Designing a minibinder against a putative Pseudomonas phage abortive infection protein

How does a small protein cover a surface where oily side chains lie among charges and exposed backbone groups? Burying the oily parts is generally favorable, but polar groups that lose their water need new partners. That is the problem at this mostly helical site on a putative phage abortive infection protein from an unclassified Pseudomonas.

Target sequence: MYSLFRFIDDVEITQKKHLGAVVRSLLSNHELVFIFYNCLSEKGRKFNRFAIEYALFDNLDVELLLNKMHVVHADRATLGGNKVALSLYEVR

Starting design, a minibinder of 90 residues: MKLSKEELKKLVKEVVELFAKELKEKFGIDDEESKKKLKELVKVAKENADKWVDRYEELKSKENPSKAEKATIKFFSELFKDFYDFKYDN

Here is the predicted structure of the unmutated complex.
Amino acid sequence: MYSLFRFIDDVEITQKKHLGAVVRSLLSNHELVFIFYNCLSEKGRKFNRFAIEYALFDNLDVELLLNKMHVVHADRATLGGNKVALSLYEVR
Amino acid sequence: MKLSKEELKKLVKEVVELFAKELKEKFGIDDEESKKKLKELVKVAKENADKWVDRYEELKSKENPSKAEKATIKFFSELFKDFYDFKYDN
Repeated sequence: MYSLFRFIDDVEITQKKHLGAVVRSLLSNHELVFIFYNCLSEKGRKFNRFAIEYALFDNLDVELLLNKMHVVHADRATLGGNKVALSLYEVR
Repeated sequence: MKLSKEELKKLVKEVVELFAKELKEKFGIDDEESKKKLKELVKVAKENADKWVDRYEELKSKENPSKAEKATIKFFSELFKDFYDFKYDN
């Protein structure tokens, strides 16, 4: 019983990672940076929901930002699982 | 929003330039390193504008897109809607 439910959960997690990775594969690191700044604009607020849903910025390279401390202008949820960006957010 | 494929490509490239200007003003980009980074971001976005639109239009024409393809369509649809609003809405 637990083995089947664990297998289903593992498949769902893998599929979720695959979907996010597929979307991110269309984007270079620099394109992700451009999209990050778009999410900070007033007009980009609606798109920010998509970024959270697909964890678009999990692999965002903060050293490519114009200033790495610009991550503090994003909502925490937007940064997702990006440990480097979140560490900068917490030191701010 | 109903734009032809070529109109959408033009829109993306124009908005990239306008958005770069807004970023420069908002964050006070005046040092040479930050200016270089901003130029590179704009260059990459403009070089890939055609790819974004071509991929979007190709996927949108499918009758039965996969779950991954649906997510990609949604991503580009929302991105291009933001670009349209950026240019035509204040």

All structures and binding effects here come from computational prediction, so they are presumably sensible estimates, but none is a measurement. Each trial makes one or two substitutions in the binder, starting from the best design so far, and is compared with that design.

1. What does K37F, in helix 2, do? Predicted affinity falls sharply, and lysine stays. That lysine hydrogen-bonds to the backbone of target E63 and L65 and lies against target L66. Phenylalanine cannot donate such bonds, which may explain the loss, but the variant's placement on the target is too uncertain to describe its contacts.

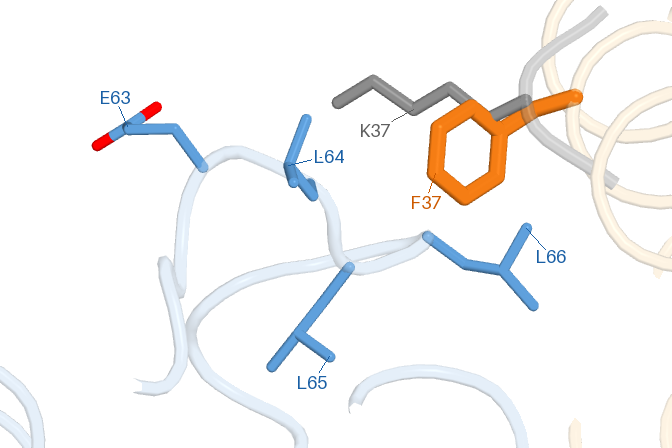
K37F beside target E63, L64, L65 and L66, with the old side chain gray, the new one orange and target residues blue. Dashes in these pictures mark polar contacts in a single prediction; a bond that most other predictions lack is treated as absent in the text.

2. How does K67Y, in helix 3, fare? Computed binding is about the same, so it is not kept. Lysine only grazes target Q15 and L19, while tyrosine settles against that leucine, a nonpolar contact that seems to add little.

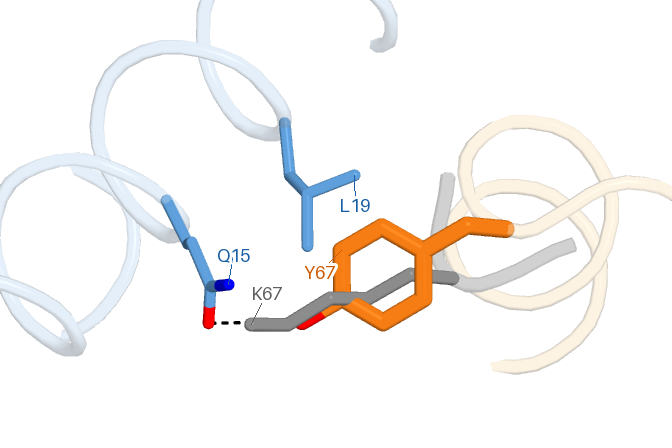
K67Y near target Q15 and L19.

3. What follows from V16A+F19Q, in helix 1? The pair is predicted to bind better and is carried forward. Alanine still meets target F34, and glutamine keeps target F34 and N38 but leaves Y37. Binder W52 gains target F34 and I35, and binder E22 reaches target S41, although other contacts lapse. Smaller side chains may let the helices settle differently, but neither substitution can be credited alone.

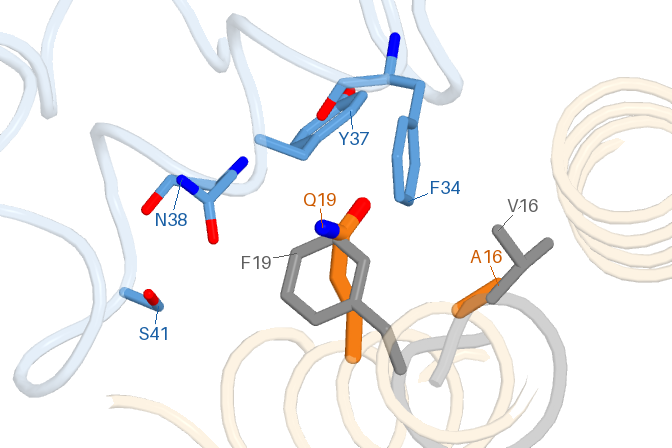
V16A+F19Q with target F34, Y37, N38 and S41.

4. What about S34R+L79R, in helices 2 and 3? The modelled interface deteriorates, and both are dropped. Binder R34 hydrogen-bonds to the backbone of target L66, a residue that serine only brushes. Binder R79 meets target I35 and F47, as leucine does. Putting a charge among these oily neighbors is a plausible cost, though it is not tested separately.

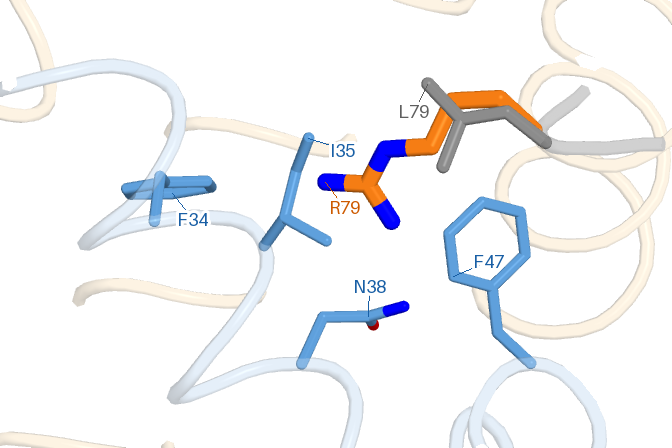
L79R with target F34, I35, N38 and F47.

5. How does the design respond to E22S+D89E, in helix 1 and the terminal loop? Predicted affinity hardly moves, and neither is adopted. Binder position 22 loses target S41, and position 89 trades a salt bridge with target K46 for a faint contact with K43. Binder K74 and E78 regain target F50 and F47, respectively, so the losses may be minor or offset.

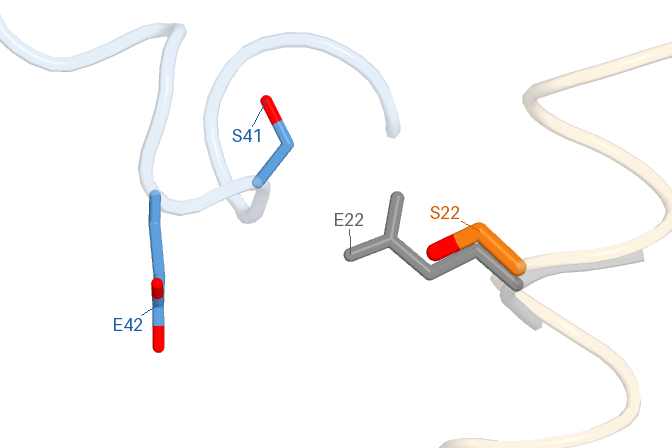
E22S near target S41 and E42.

6. What happens with L41M, in helix 2? The calculation has no clear preference, so leucine remains. Either side chain lies against target V33, F34 and Y37, suggesting that this patch accepts nonpolar residues of similar size.

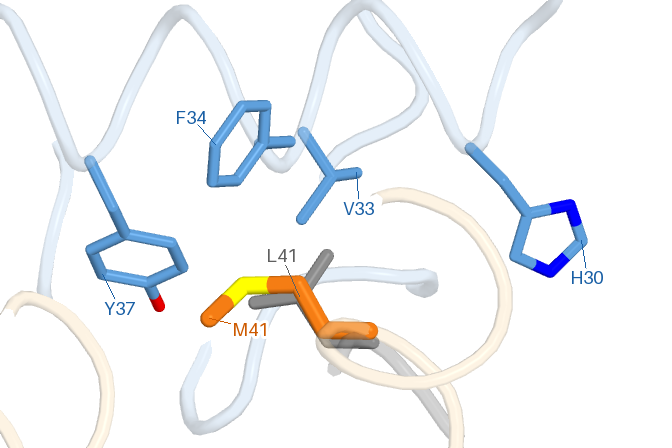
L41M with target H30, V33, F34 and Y37.

7. What is the effect of F86E, late in helix 3? Computed binding stays level, and the substitution is set aside. Glutamate rests against target K43 just as phenylalanine does, with no salt bridge despite the opposite charges. The aromatic ring appears dispensable at this stage.

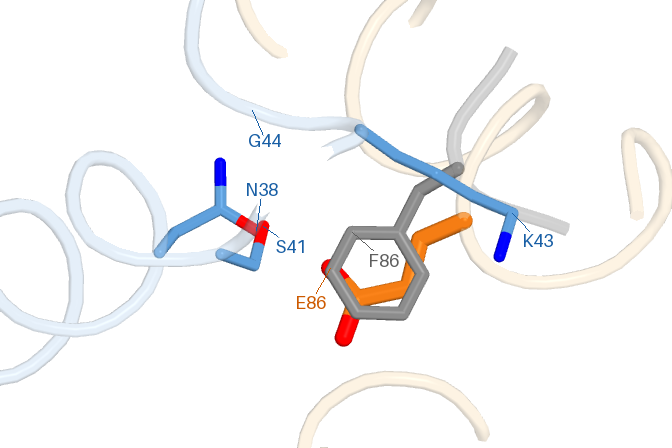
F86E with target N38, S41, K43 and G44.

8. What comes of reversing a charge in helix 3 with D82R? Predicted affinity rises, and arginine is kept. Aspartate hydrogen-bonds to target N38 and touches G44 and F47. Arginine preserves these contacts, reaches target C39, and adds hydrogen bonds to the backbone of target N38, S41, K43 and G44. Binder Q19 also gains bonds to the backbone of target F34 and N38. A long hydrogen-bond donor plausibly suits the carbonyls around this target loop better than an acid does.

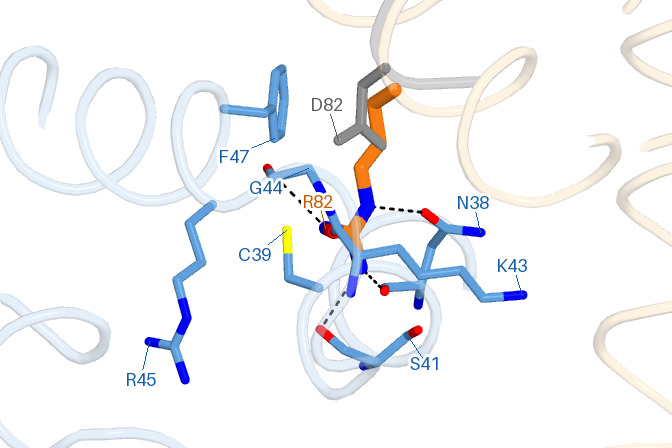
D82R with target N38, C39, S41, K43, G44 and F47.

9. How does K37M+F76I, in helices 2 and 3, turn out? It is disfavored by the calculation and discarded. Methionine keeps target L66 but loses lysine's bonds to the backbone of target E63 and L65, while isoleucine loses steady contact with target L26. Either could matter, though the first trial also points to a need for the lysine's amino group.

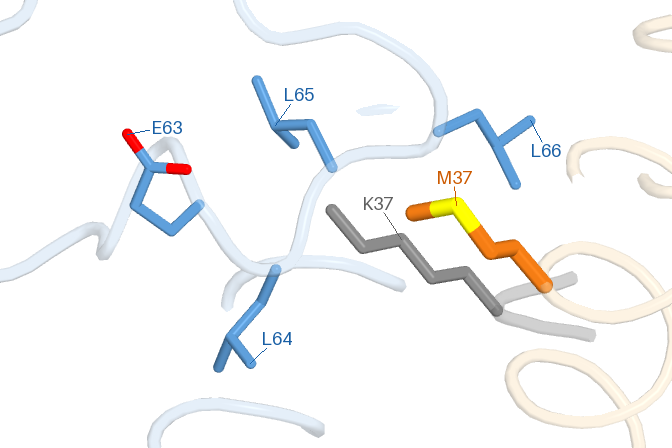
K37M beside target E63, L64, L65 and L66.

10. What does F76Y, in helix 3, change? Predicted binding is much the same, and phenylalanine stays. Either ring leans on target L26, and binder K67 gains a hydrogen bond to target Q15. The added hydroxyl seems tolerated without being useful.

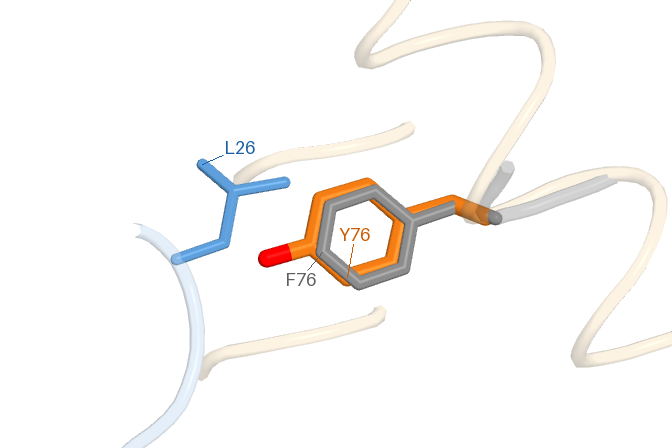
F76Y next to target L26.

11. Where does E78L, in helix 3, lead? Computed binding goes up, and leucine joins the best design so far. Glutamate touches only target F47, whereas leucine spans target K46, F47 and F50. Aromatic rings and the hydrocarbon stem of a lysine probably suit a nonpolar neighbor better than a carboxylate, which is costly to remove from water.

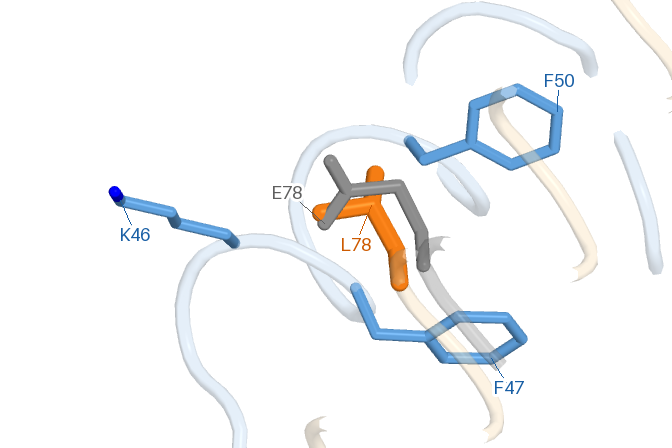
E78L with target K46, F47 and F50.

12. What results from F27A+L78F, in helices 1 and 3? This variant is predicted to bind worse and is not kept. Binder F27 covers target L40, H70 and H73, but alanine scarcely reaches H70. Binder F78 retains leucine's partners, target K46, F47 and F50. Lost packing at position 27 is the likelier cause, although a poorer fit at 78 cannot be excluded.

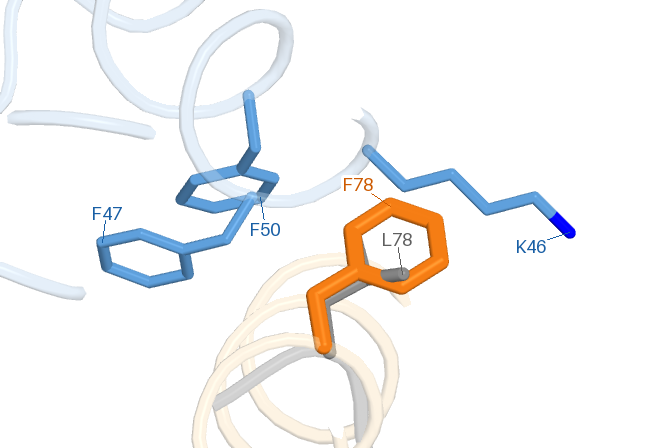
L78F with target K46, F47 and F50.

13. And F27E, on its own? Predicted affinity falls, so phenylalanine remains. Glutamate touches target H70 and hydrogen-bonds to it, but gives up target L40 and H73. Together with the alanine variant, this suggests that broad coverage by the ring is worth more here than a polar link.

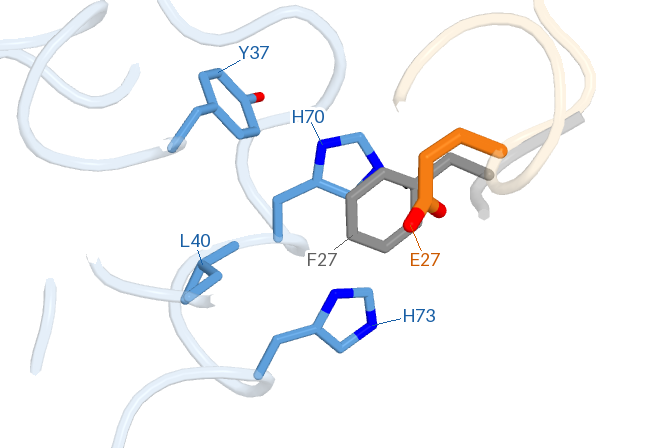
F27E with target Y37, L40, H70 and H73.

14. How does E14D, in helix 1, compare? Computed binding is essentially unchanged, and glutamate is retained. Neither acid makes lasting contact with the target, so shortening the side chain presumably matters little.

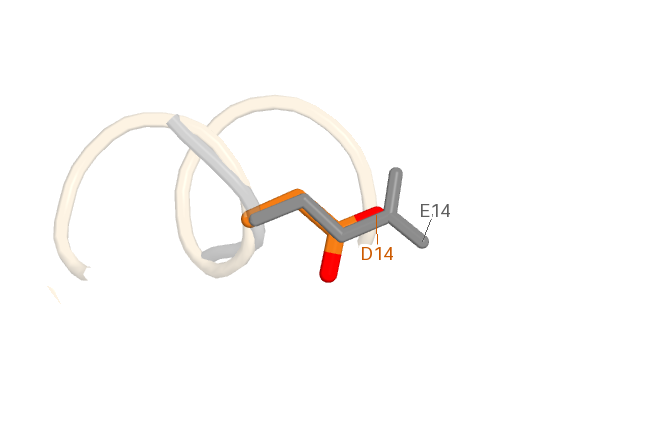
E14D, with no target residue close enough to draw.

15. What does Q19L+R82S, in helices 1 and 3, bring? Predicted affinity holds about steady, and the pair is not adopted. Leucine still lies against target F34, Y37 and N38, without glutamine's hydrogen bonds. Serine keeps only a bond to target N38 from arginine's network. Binder K74 gains a salt bridge with target E53, but the contacts do not readily explain why so much loss costs so little. The network is apparently replaceable, at least in this pairing.

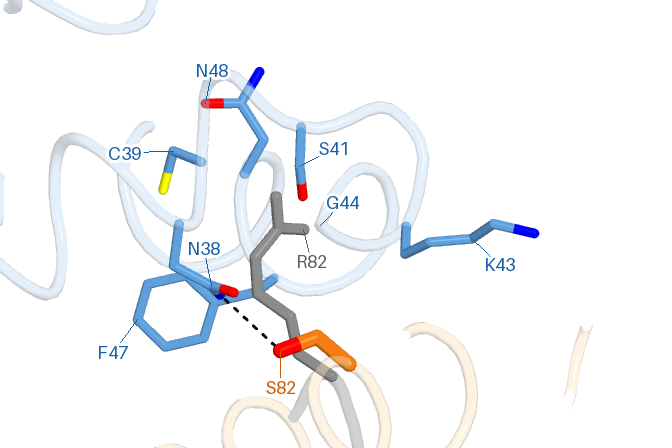
R82S with target N38, C39, S41, K43, G44, F47 and N48.

16. How does K51R+F83H, in helices 2 and 3, perform? Computed binding goes down, and both are left behind. Arginine keeps lysine's salt bridge with target E31 and adds a bond to the backbone of target L26. Histidine only skims target F34 and N38, where phenylalanine makes full contact, and binder Q19 loses some contacts too. The smaller, more polar ring may be responsible, but the pair does not isolate it.

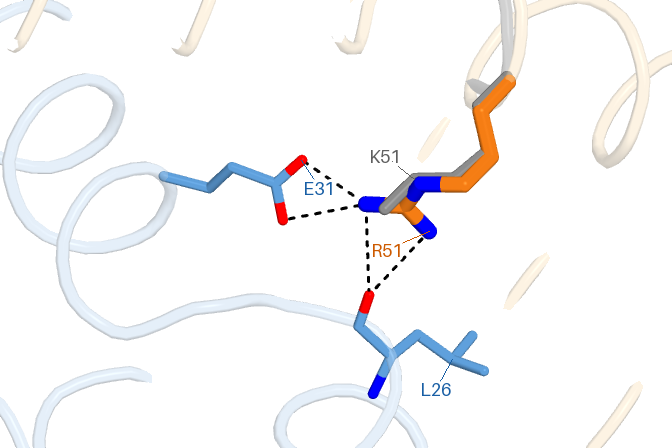
K51R near target L26 and E31.

17. What happens with E22K+A71V, in helices 1 and 3? The modelled interface improves, and both are carried forward. Alanine touches only target L19, while valine also reaches target F50 and Y54. Binder position 22 has no steady target partner before or after. Fuller nonpolar packing is the more visible explanation, though the charge reversal may contribute.

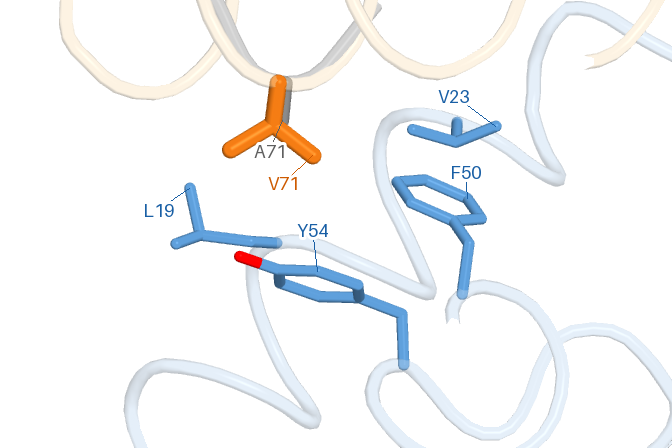
A71V with target L19, V23, F50 and Y54.

The best design overall carries V16A+F19Q+E22K+A71V+E78L+D82R. It is predicted to bind far better than the start, and its interface is modelled with confidence.

Final sequence: MKLSKEELKKLVKEVAELQAKKLKEKFGIDDEESKKKLKELVKVAKENADKWVDRYEELKSKENPSKAEKVTIKFFSLLFKRFYDFKYDN

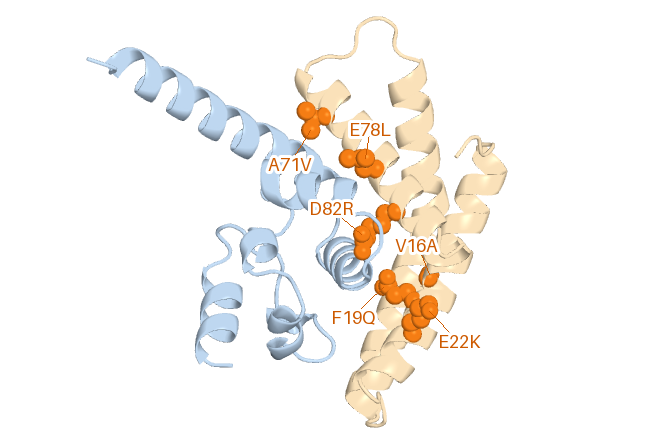
The final complex, with the target pale blue, the binder pale orange and side chains that differ from the start as orange spheres.

What, then, does this target want? The predictions favor a nonpolar face on binder helix 3, where V71, F75, L78 and L79 cover target L19, V23, I35, F47, F50 and Y54. Around target F34, they favor binder A16 and Q19 as a pair, alongside W52, F83 and either leucine or methionine at 41. At binder position 27, they prefer a large ring spanning target L40, H70 and H73.

Polar side chains are favored where they have specific partners. Binder K37 donates hydrogen bonds to the backbone of target E63 and L65, and binder N48 and K51 meet target E31. Arginine is preferred to aspartate at binder position 82, facing target N38 through G44, although serine does about as well when paired with leucine at 19.

The calculations argue against making binder position 37 nonpolar or putting an acid at 27. Less certainly, because these substitutions come in pairs, they also discourage alanine at 27, arginine at 79 and histidine at 83. An extra hydrogen bond does not rescue predicted binding in the variants that give up nonpolar coverage or push a charge into it.